A nanobody against an actinomycete acyl carrier protein

How does a binder grip a surface that is partly greasy and partly charged? On this acyl carrier protein from Actinomycetes, the site is a mostly helical patch where leucines, valines and methionines lie beside aspartates and glutamates. Nonpolar side chains gain from being covered, whereas acidic groups pay for losing their water unless they find a polar partner. All structures and outcomes here are computed rather than measured, with each effect resting on how a prediction model rates the interface.

Target sequence: MTQMNDNAPATRTLREEELTARVKDTVIAVLELDISREQLTEDTSLYSSFLGMDSMTLLHLLVTLEQEFGIEIDDEDVMNAEMKKVGSLIDLVGRLVVRDGAR

Starting nanobody (VHH): QVKLQESGGGLVQPGESLTLSCAVSVRINAKSLLGWYRQAPGKQREMVASILVAISTKYLDSVKGRFTVSRDNTKNTVKLQMNSLKPEDTAIYYCNANLYLGGERYEYWGQGTQVTVSS

Predicted starting complex, target first:
Amino acid sequence: MTQMNDNAPATRTLREEELTARVKDTVIAVLELDISREQLTEDTSLYSSFLGMDSMTLLHLLVTLEQEFGIEIDDEDVMNAEMKKVGSLIDLVGRLVVRDGAR
Amino acid sequence: QVKLQESGGGLVQPGESLTLSCAVSVRINAKSLLGWYRQAPGKQREMVASILVAISTKYLDSVKGRFTVSRDNTKNTVKLQMNSLKPEDTAIYYCNANLYLGGERYEYWGQGTQVTVSS
Repeated sequence: MTQMNDNAPATRTLREEELTARVKDTVIAVLELDISREQLTEDTSLYSSFLGMDSMTLLHLLVTLEQEFGIEIDDEDVMNAEMKKVGSLIDLVGRLVVRDGAR
Repeated sequence: QVKLQESGGGLVQPGESLTLSCAVSVRINAKSLLGWYRQAPGKQREMVASILVAISTKYLDSVKGRFTVSRDNTKNTVKLQMNSLKPEDTAIYYCNANLYLGGERYEYWGQGTQVTVSS
């Protein structure tokens, strides 16, 4: 991983925004939420009653994220991410995309 | 074929504890939703506890605080620790797994183990 970036604040910001949008769209689709991407904030708790997350839906979400991003999510990744908020999920996916050389 | 084999059932007195174990014949991982269900005579099967990785556990309200589900991926097992057992916990307990194999989700059940709590 390059230390400071490759002069990419704007480029990485755009890539980060695209990744964020793709993760949010995946969450909205899997949970069948009737909201826009902008309404799903990064501070939203993954386990809030608003999201209606149950164990089967979480399973489906993890598998769908693997397929969408071409990554592998294992037990240690989930535990280390402290997945409590949508933002934590976005951070996890972003790290795994880099680790796995995915898009 | 995927097989689930329960063990650890038996006859106990109220207030005692049991540990149920379920051996899964294939590797389990973060995409393995594992759980315990029970069925008492004349009743529908109900979910008792489920676990998806260590961060997502769910419990039937009547067993919260008494039962704990856990998993050991290196031994391909899921366990149910049952404390403070009551006569109403008497049932056949079934191991359940939802696994993704080749991109498809499949549901598997064990044959069940009897738990009887004397009144």

Residues are numbered sequentially along each chain, with no antibody numbering scheme. At the start, the binder's CDR1 reaches from the target's S55 and M56 to its acidic E66, D74 and D75. CDR2 lies against target L58, L59 and V78, and CDR3 against target M56, L59 and V63. Each round makes one substitution in the binder and compares it with the working design, the best so far.

Round 1. S56I changes a CDR2 serine that only grazes target S55 and L58. The predicted effect is positive, and the variant becomes the working design. The new isoleucine packs against target L58, and the binder's neighboring I55 gains contact with target M79. A larger nonpolar side chain probably covers greasy surface that serine leaves exposed.

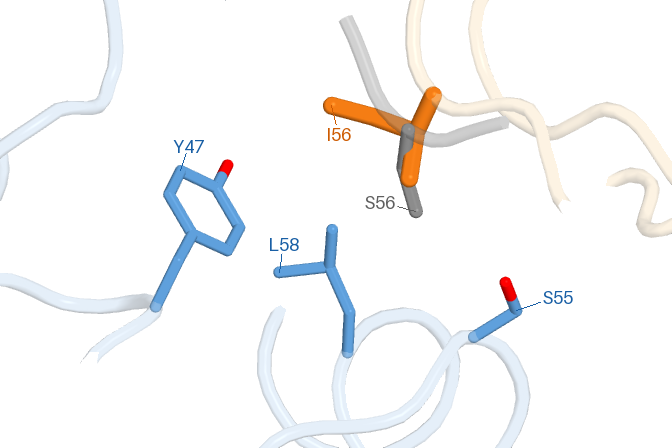
S56I near target Y47, S55 and L58, with the old side chain in gray, the new one in orange and target residues in blue. The close-ups each come from a single predicted structure, whose polar contacts are dashed; the text counts only contacts that most of the models share.

Round 2. N98Q lengthens a CDR3 asparagine that rests on target M56. By the model, the variant is far less likely to bind, and it is dropped. No reliable arrangement of the complex emerges, so there are no new contacts to read. The amide is the same, which suggests that the extra methylene is hard to accommodate.

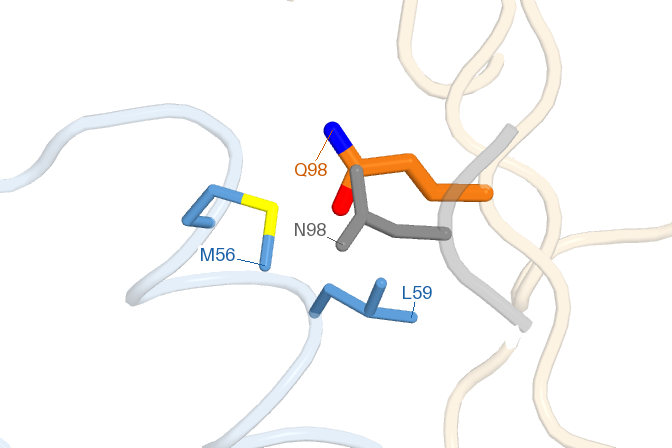
N98Q beside target M56 and L59.

Round 3. L33W replaces the CDR1 leucine lying against target S55 and M56. It scores far below the working design, so leucine stays. The model cannot place this binder with confidence; plausibly, the broad indole ring does not fit where leucine does.

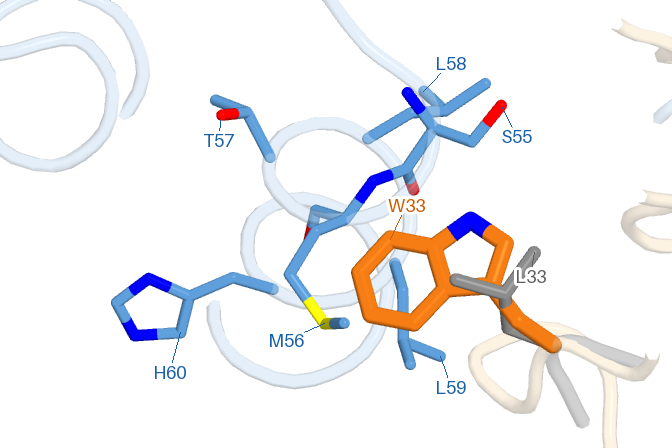
L33W laid onto the earlier design's pose, with target S55, M56, L58, L59 and H60.

Round 4. S32E puts an acid in CDR1, where serine has only a glancing contact with target L59. The substitution is predicted to destabilize the complex greatly and is rejected. Glutamate also just brushes L59, while binder Y100 picks up target H60. These contacts do not explain the loss, though an unpaired charge near a nonpolar patch could be costly.

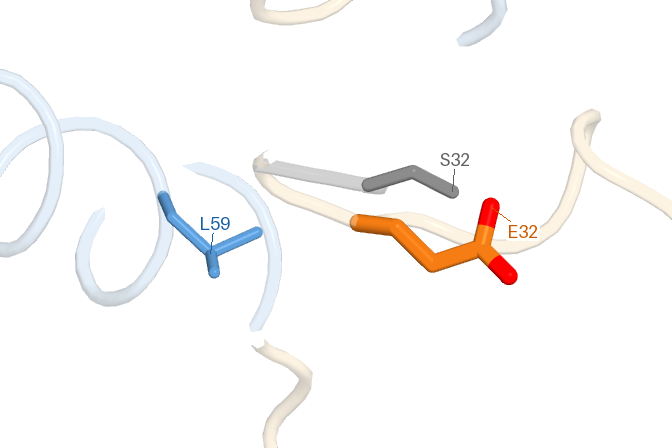
S32E next to target L59.

Round 5. L33M offers a flexible, unbranched side chain in place of the leucine on target S55 and M56. The predicted effect is strongly negative, and leucine is retained. Methionine touches the same two residues, so the contacts give no explanation. Leucine's particular shape may matter more than nonpolar character alone.

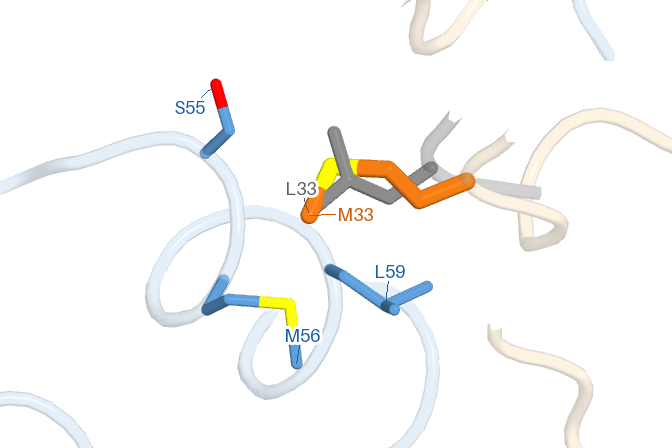
L33M with target S55, M56 and L59.

Round 6. N98V makes the CDR3 residue on target M56 nonpolar. The variant scores below the working design and is set aside. Valine reaches both M56 and L59 of the target, but binder I55 loses target M79, so a local gain comes with a loss elsewhere. Since glutamine also falls short, asparagine's combination of short length and polarity may suit this position.

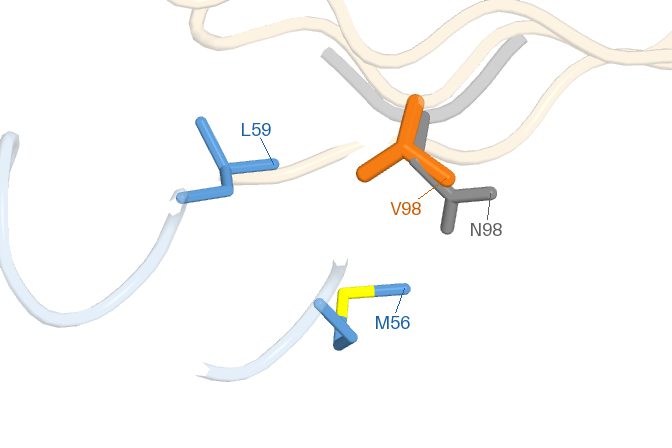
N98V against target M56 and L59.

Round 7. V53K introduces a positive charge in CDR2, where valine packs against target D75 and V78. The model makes this variant much less likely to bind, and it is discarded. It has no trustworthy pose. A nearby aspartate does not guarantee a salt bridge, and lysine may simply be too long for the space.

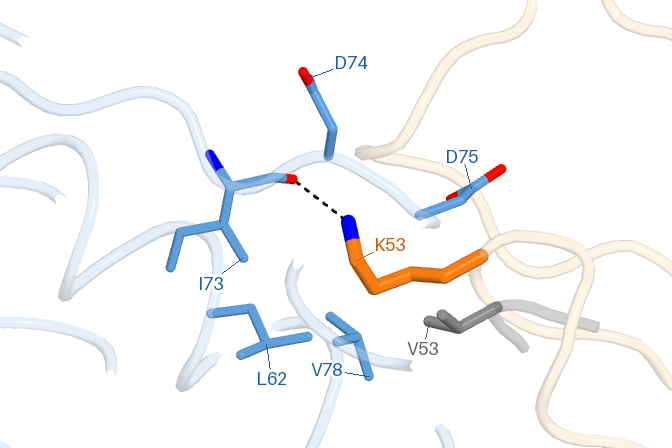
V53K among target L62, I73, D74, D75 and V78.

Round 8. L33Q places an amide where the binder's leucine meets target S55 and M56. A large destabilization is predicted, leaving the working design unchanged. The placement of the binder becomes uncertain. Glutamine gives up both leucine's shape and its nonpolar tip, and either could matter.

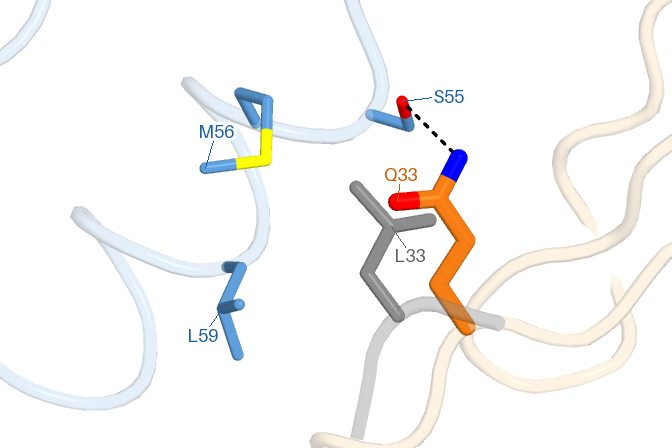
L33Q near target S55, M56 and L59.

Round 9. A30Y enlarges a CDR1 alanine that touches target D74 and D75 and makes a backbone hydrogen bond to D75. The predicted effect is negative, so alanine remains. Tyrosine adds contact with target I73, but the hydrogen bond disappears. Binder K31 also loses its packing on target E66 and its hydrogen bond to the backbone of target I73. The ring seems to displace the loop from its polar partners.

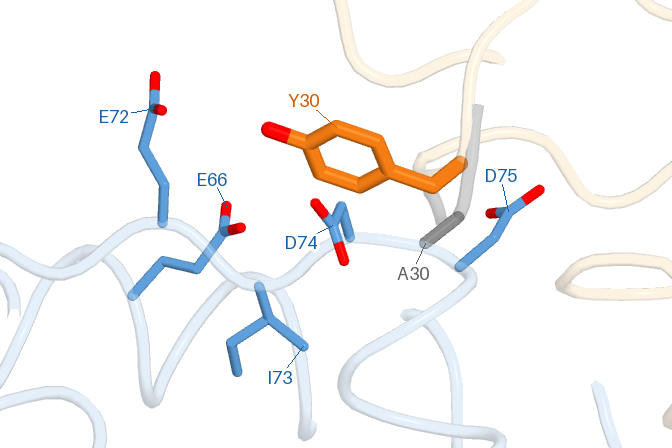
A30Y with target E66, E72, I73, D74 and D75.

Round 10. A30G removes the methyl group from that same alanine on target D74 and D75. This variant scores below the working design and is not kept. The backbone hydrogen bond to D75 survives, but the packing against both aspartates is gone. The methyl probably supplies a useful close fit, and glycine may also loosen the loop.

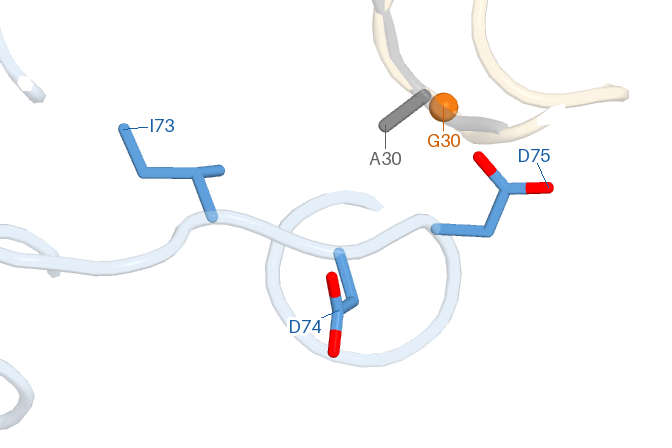
A30G beside target I73, D74 and D75.

Round 11. A30I puts a branched side chain in place of the alanine against target D74 and D75. The variant is far less likely to bind, by the model, and alanine is kept. Isoleucine contacts target I73 and D74 but no longer D75, and binder K31 loses its hydrogen bond to the I73 backbone. Isoleucine does more harm than the larger tyrosine, so branching close to the backbone may be especially awkward here.

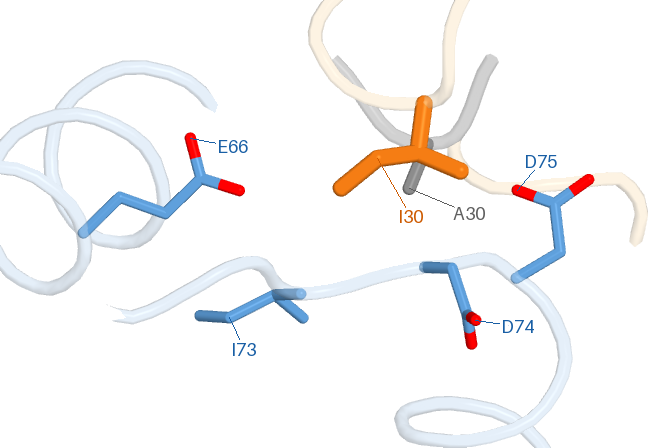
A30I near target E66, I73, D74 and D75.

Round 12. Y100F removes the hydroxyl from a CDR3 tyrosine lying on target L59 and V63. The substitution is predicted to destabilize the complex and is not carried forward. Phenylalanine keeps both contacts and adds target H60, so lost packing is not an evident cause. The hydroxyl may help by facing water, though the contacts do not establish this.

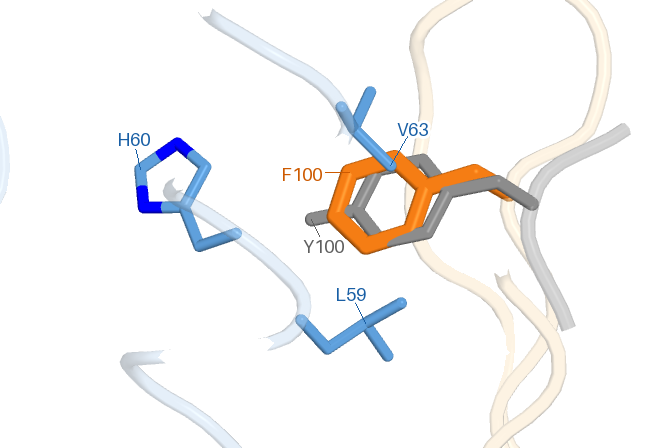
Y100F against target L59, H60 and V63.

Round 13. Y100V exchanges that ring over target L59 and V63 for a small aliphatic group. It scores below the working design, and tyrosine stays. Valine hardly reaches either residue, which suggests that this position needs the span of a ring to cover the helix.

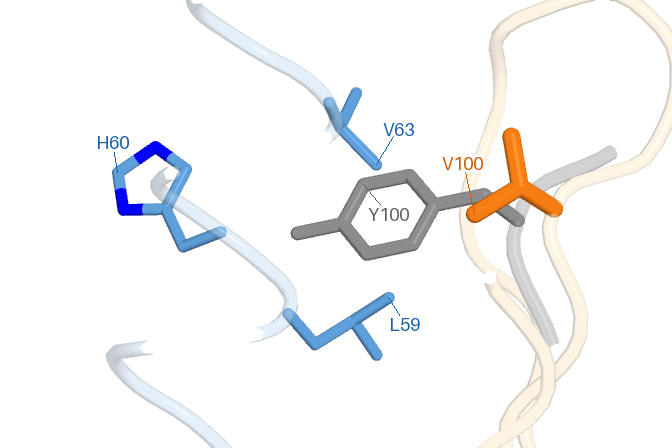
Y100V with target L59, H60 and V63.

Round 14. L33I swaps the leucine on target S55 and M56 for its isomer. The predicted effect is large and negative, so the swap is rejected. The model finds no dependable binding pose. Size and greasiness are essentially unchanged, which, together with the tryptophan, methionine and glutamine results, points to a need for leucine's exact shape.

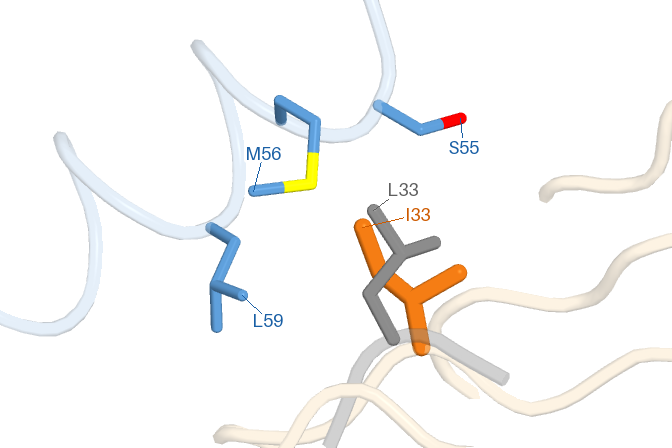
L33I beside target S55, M56 and L59.

Round 15. L52G strips the side chain from a CDR2 leucine that packs against target L58 and L59. The variant falls far below the working design in score and is dropped. Its position on the target is left unresolved. Removing the leucine probably opens a gap in the middle of the nonpolar contact.

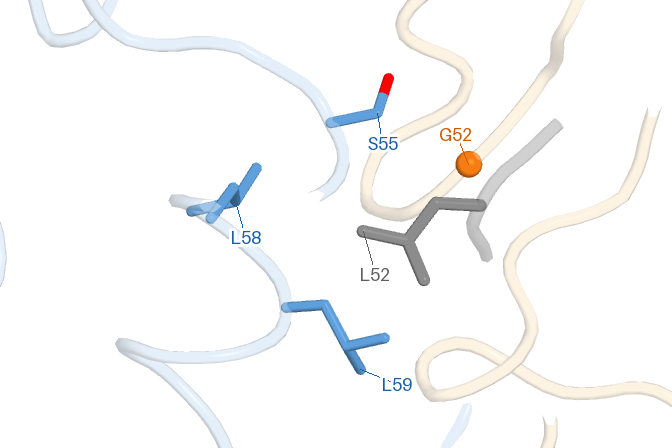
L52G near target S55, L58 and L59.

Round 16. V53G removes the side chain of the CDR2 valine on target D75 and V78. By the model, this variant is more likely to bind, and it becomes the working design. Glycine itself scarcely touches D75, but the adjacent binder A54 now packs against that aspartate and makes a backbone hydrogen bond to it. Less bulk, or greater backbone freedom, may let the loop settle closer, which also fits the poor result with lysine.

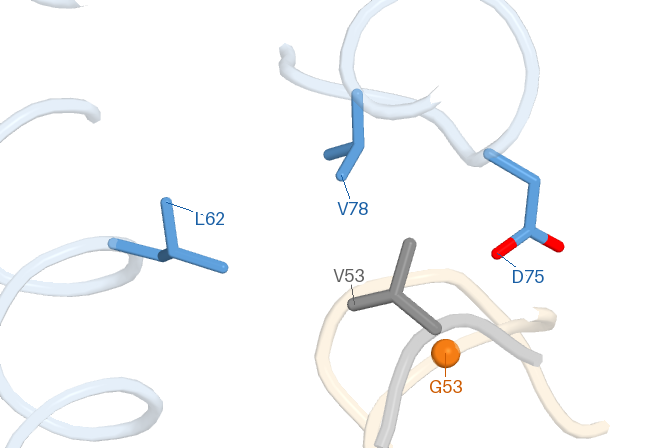
V53G with target L62, D75 and V78.

Round 17. L52Y sets an aromatic ring where the binder's leucine meets target L58 and L59. It is predicted to destabilize the complex severely, and leucine is retained. No convincing pose is found. With glycine and tyrosine both costly, the space appears suited to a medium-sized aliphatic side chain.

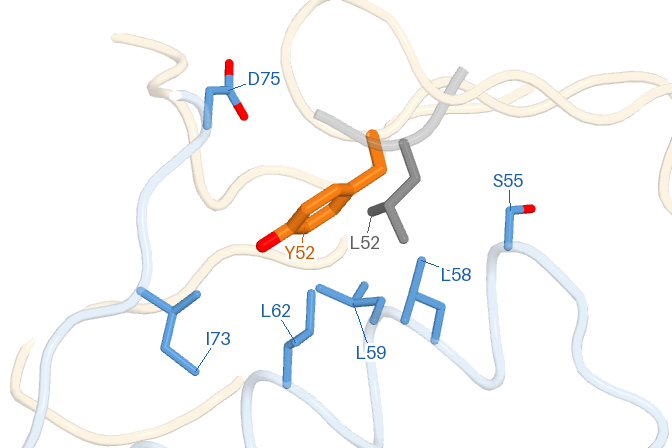
L52Y among target S55, L58, L59, L62, I73 and D75.

Round 18. I56V shortens the CDR2 isoleucine, which by now contacts target V78 as well as L58. The predicted effect is negative, so isoleucine stays. Valine holds on to L58 but loses V78. Isoleucine's extra carbon apparently lets it bridge the two, a reach that the original serine also lacks.

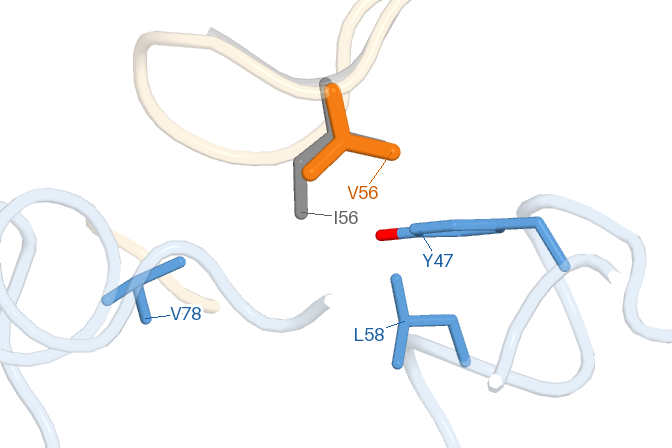
I56V near target Y47, L58 and V78.

Round 19. A54P replaces the CDR2 alanine that packs on target D75 and hydrogen-bonds to it through the backbone. The variant scores above the working design and takes its place. Proline has no backbone NH and that bond is lost, but its ring packs against target D75, V78 and M79. Binder A30 meanwhile trades its packing on D75 for a backbone hydrogen bond to it. Broader packing and a stiffer loop probably outweigh the lost bond.

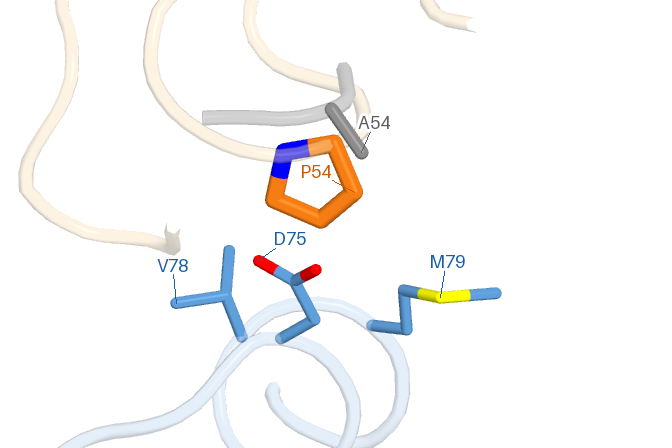
A54P against target D75, V78 and M79.

The best design overall carries V53G+A54P+S56I, all in CDR2. By the model, it is far more likely to bind than the starting nanobody, and its interface is predicted with confidence.

Final sequence: QVKLQESGGGLVQPGESLTLSCAVSVRINAKSLLGWYRQAPGKQREMVASILGPIITKYLDSVKGRFTVSRDNTKNTVKLQMNSLKPEDTAIYYCNANLYLGGERYEYWGQGTQVTVSS

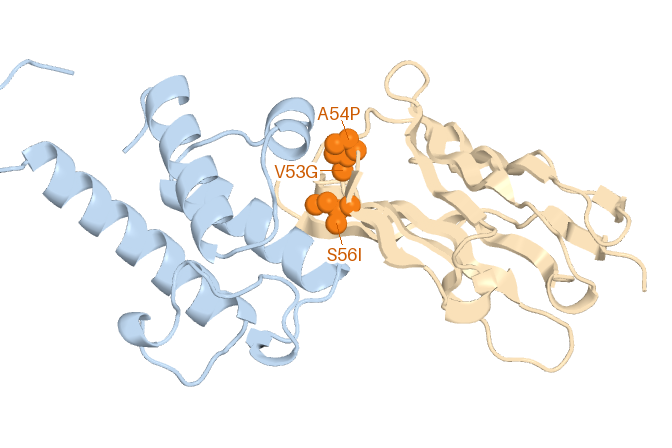
The whole final complex, with the target in pale blue, the binder in pale orange and the side chains that differ from the start as orange spheres.

On this target, the predictions favor closely fitted cover for the nonpolar patch. Binder L33 sits on target S55 and M56, and binder L52 on target L58 and L59; every replacement tried for either leucine is very costly. In CDR3, the short, polar N98 is preferred against target M56, and the tyrosine at 100 over target L59 and V63. Binder R105 also rests on target M56, but is untested.

In CDR2, they favor glycine at 53 followed by proline at 54, which meets target D75, V78 and M79. Binder I55 adds contact with target M79, and position 56 does best with an isoleucine spanning target L58 and V78.

At the acidic edge, they favor alanine at binder position 30, small enough to preserve a backbone hydrogen bond to target D75. Binder K31 forms a salt bridge with target E66 and a hydrogen bond to the backbone of target I73, while framework R71 pairs with target D75 in the final model. Neither basic residue is varied, so their value is inferred from contacts alone.

The predictions argue against bulk at binder position 30, glutamate at 32, lysine at 53, and the assumption that a similar side chain will do at 33, 56, 98 or 100. Added contacts alone are a poor guide, since the modelled complex benefits most from side chains that fit without disturbing their neighbors.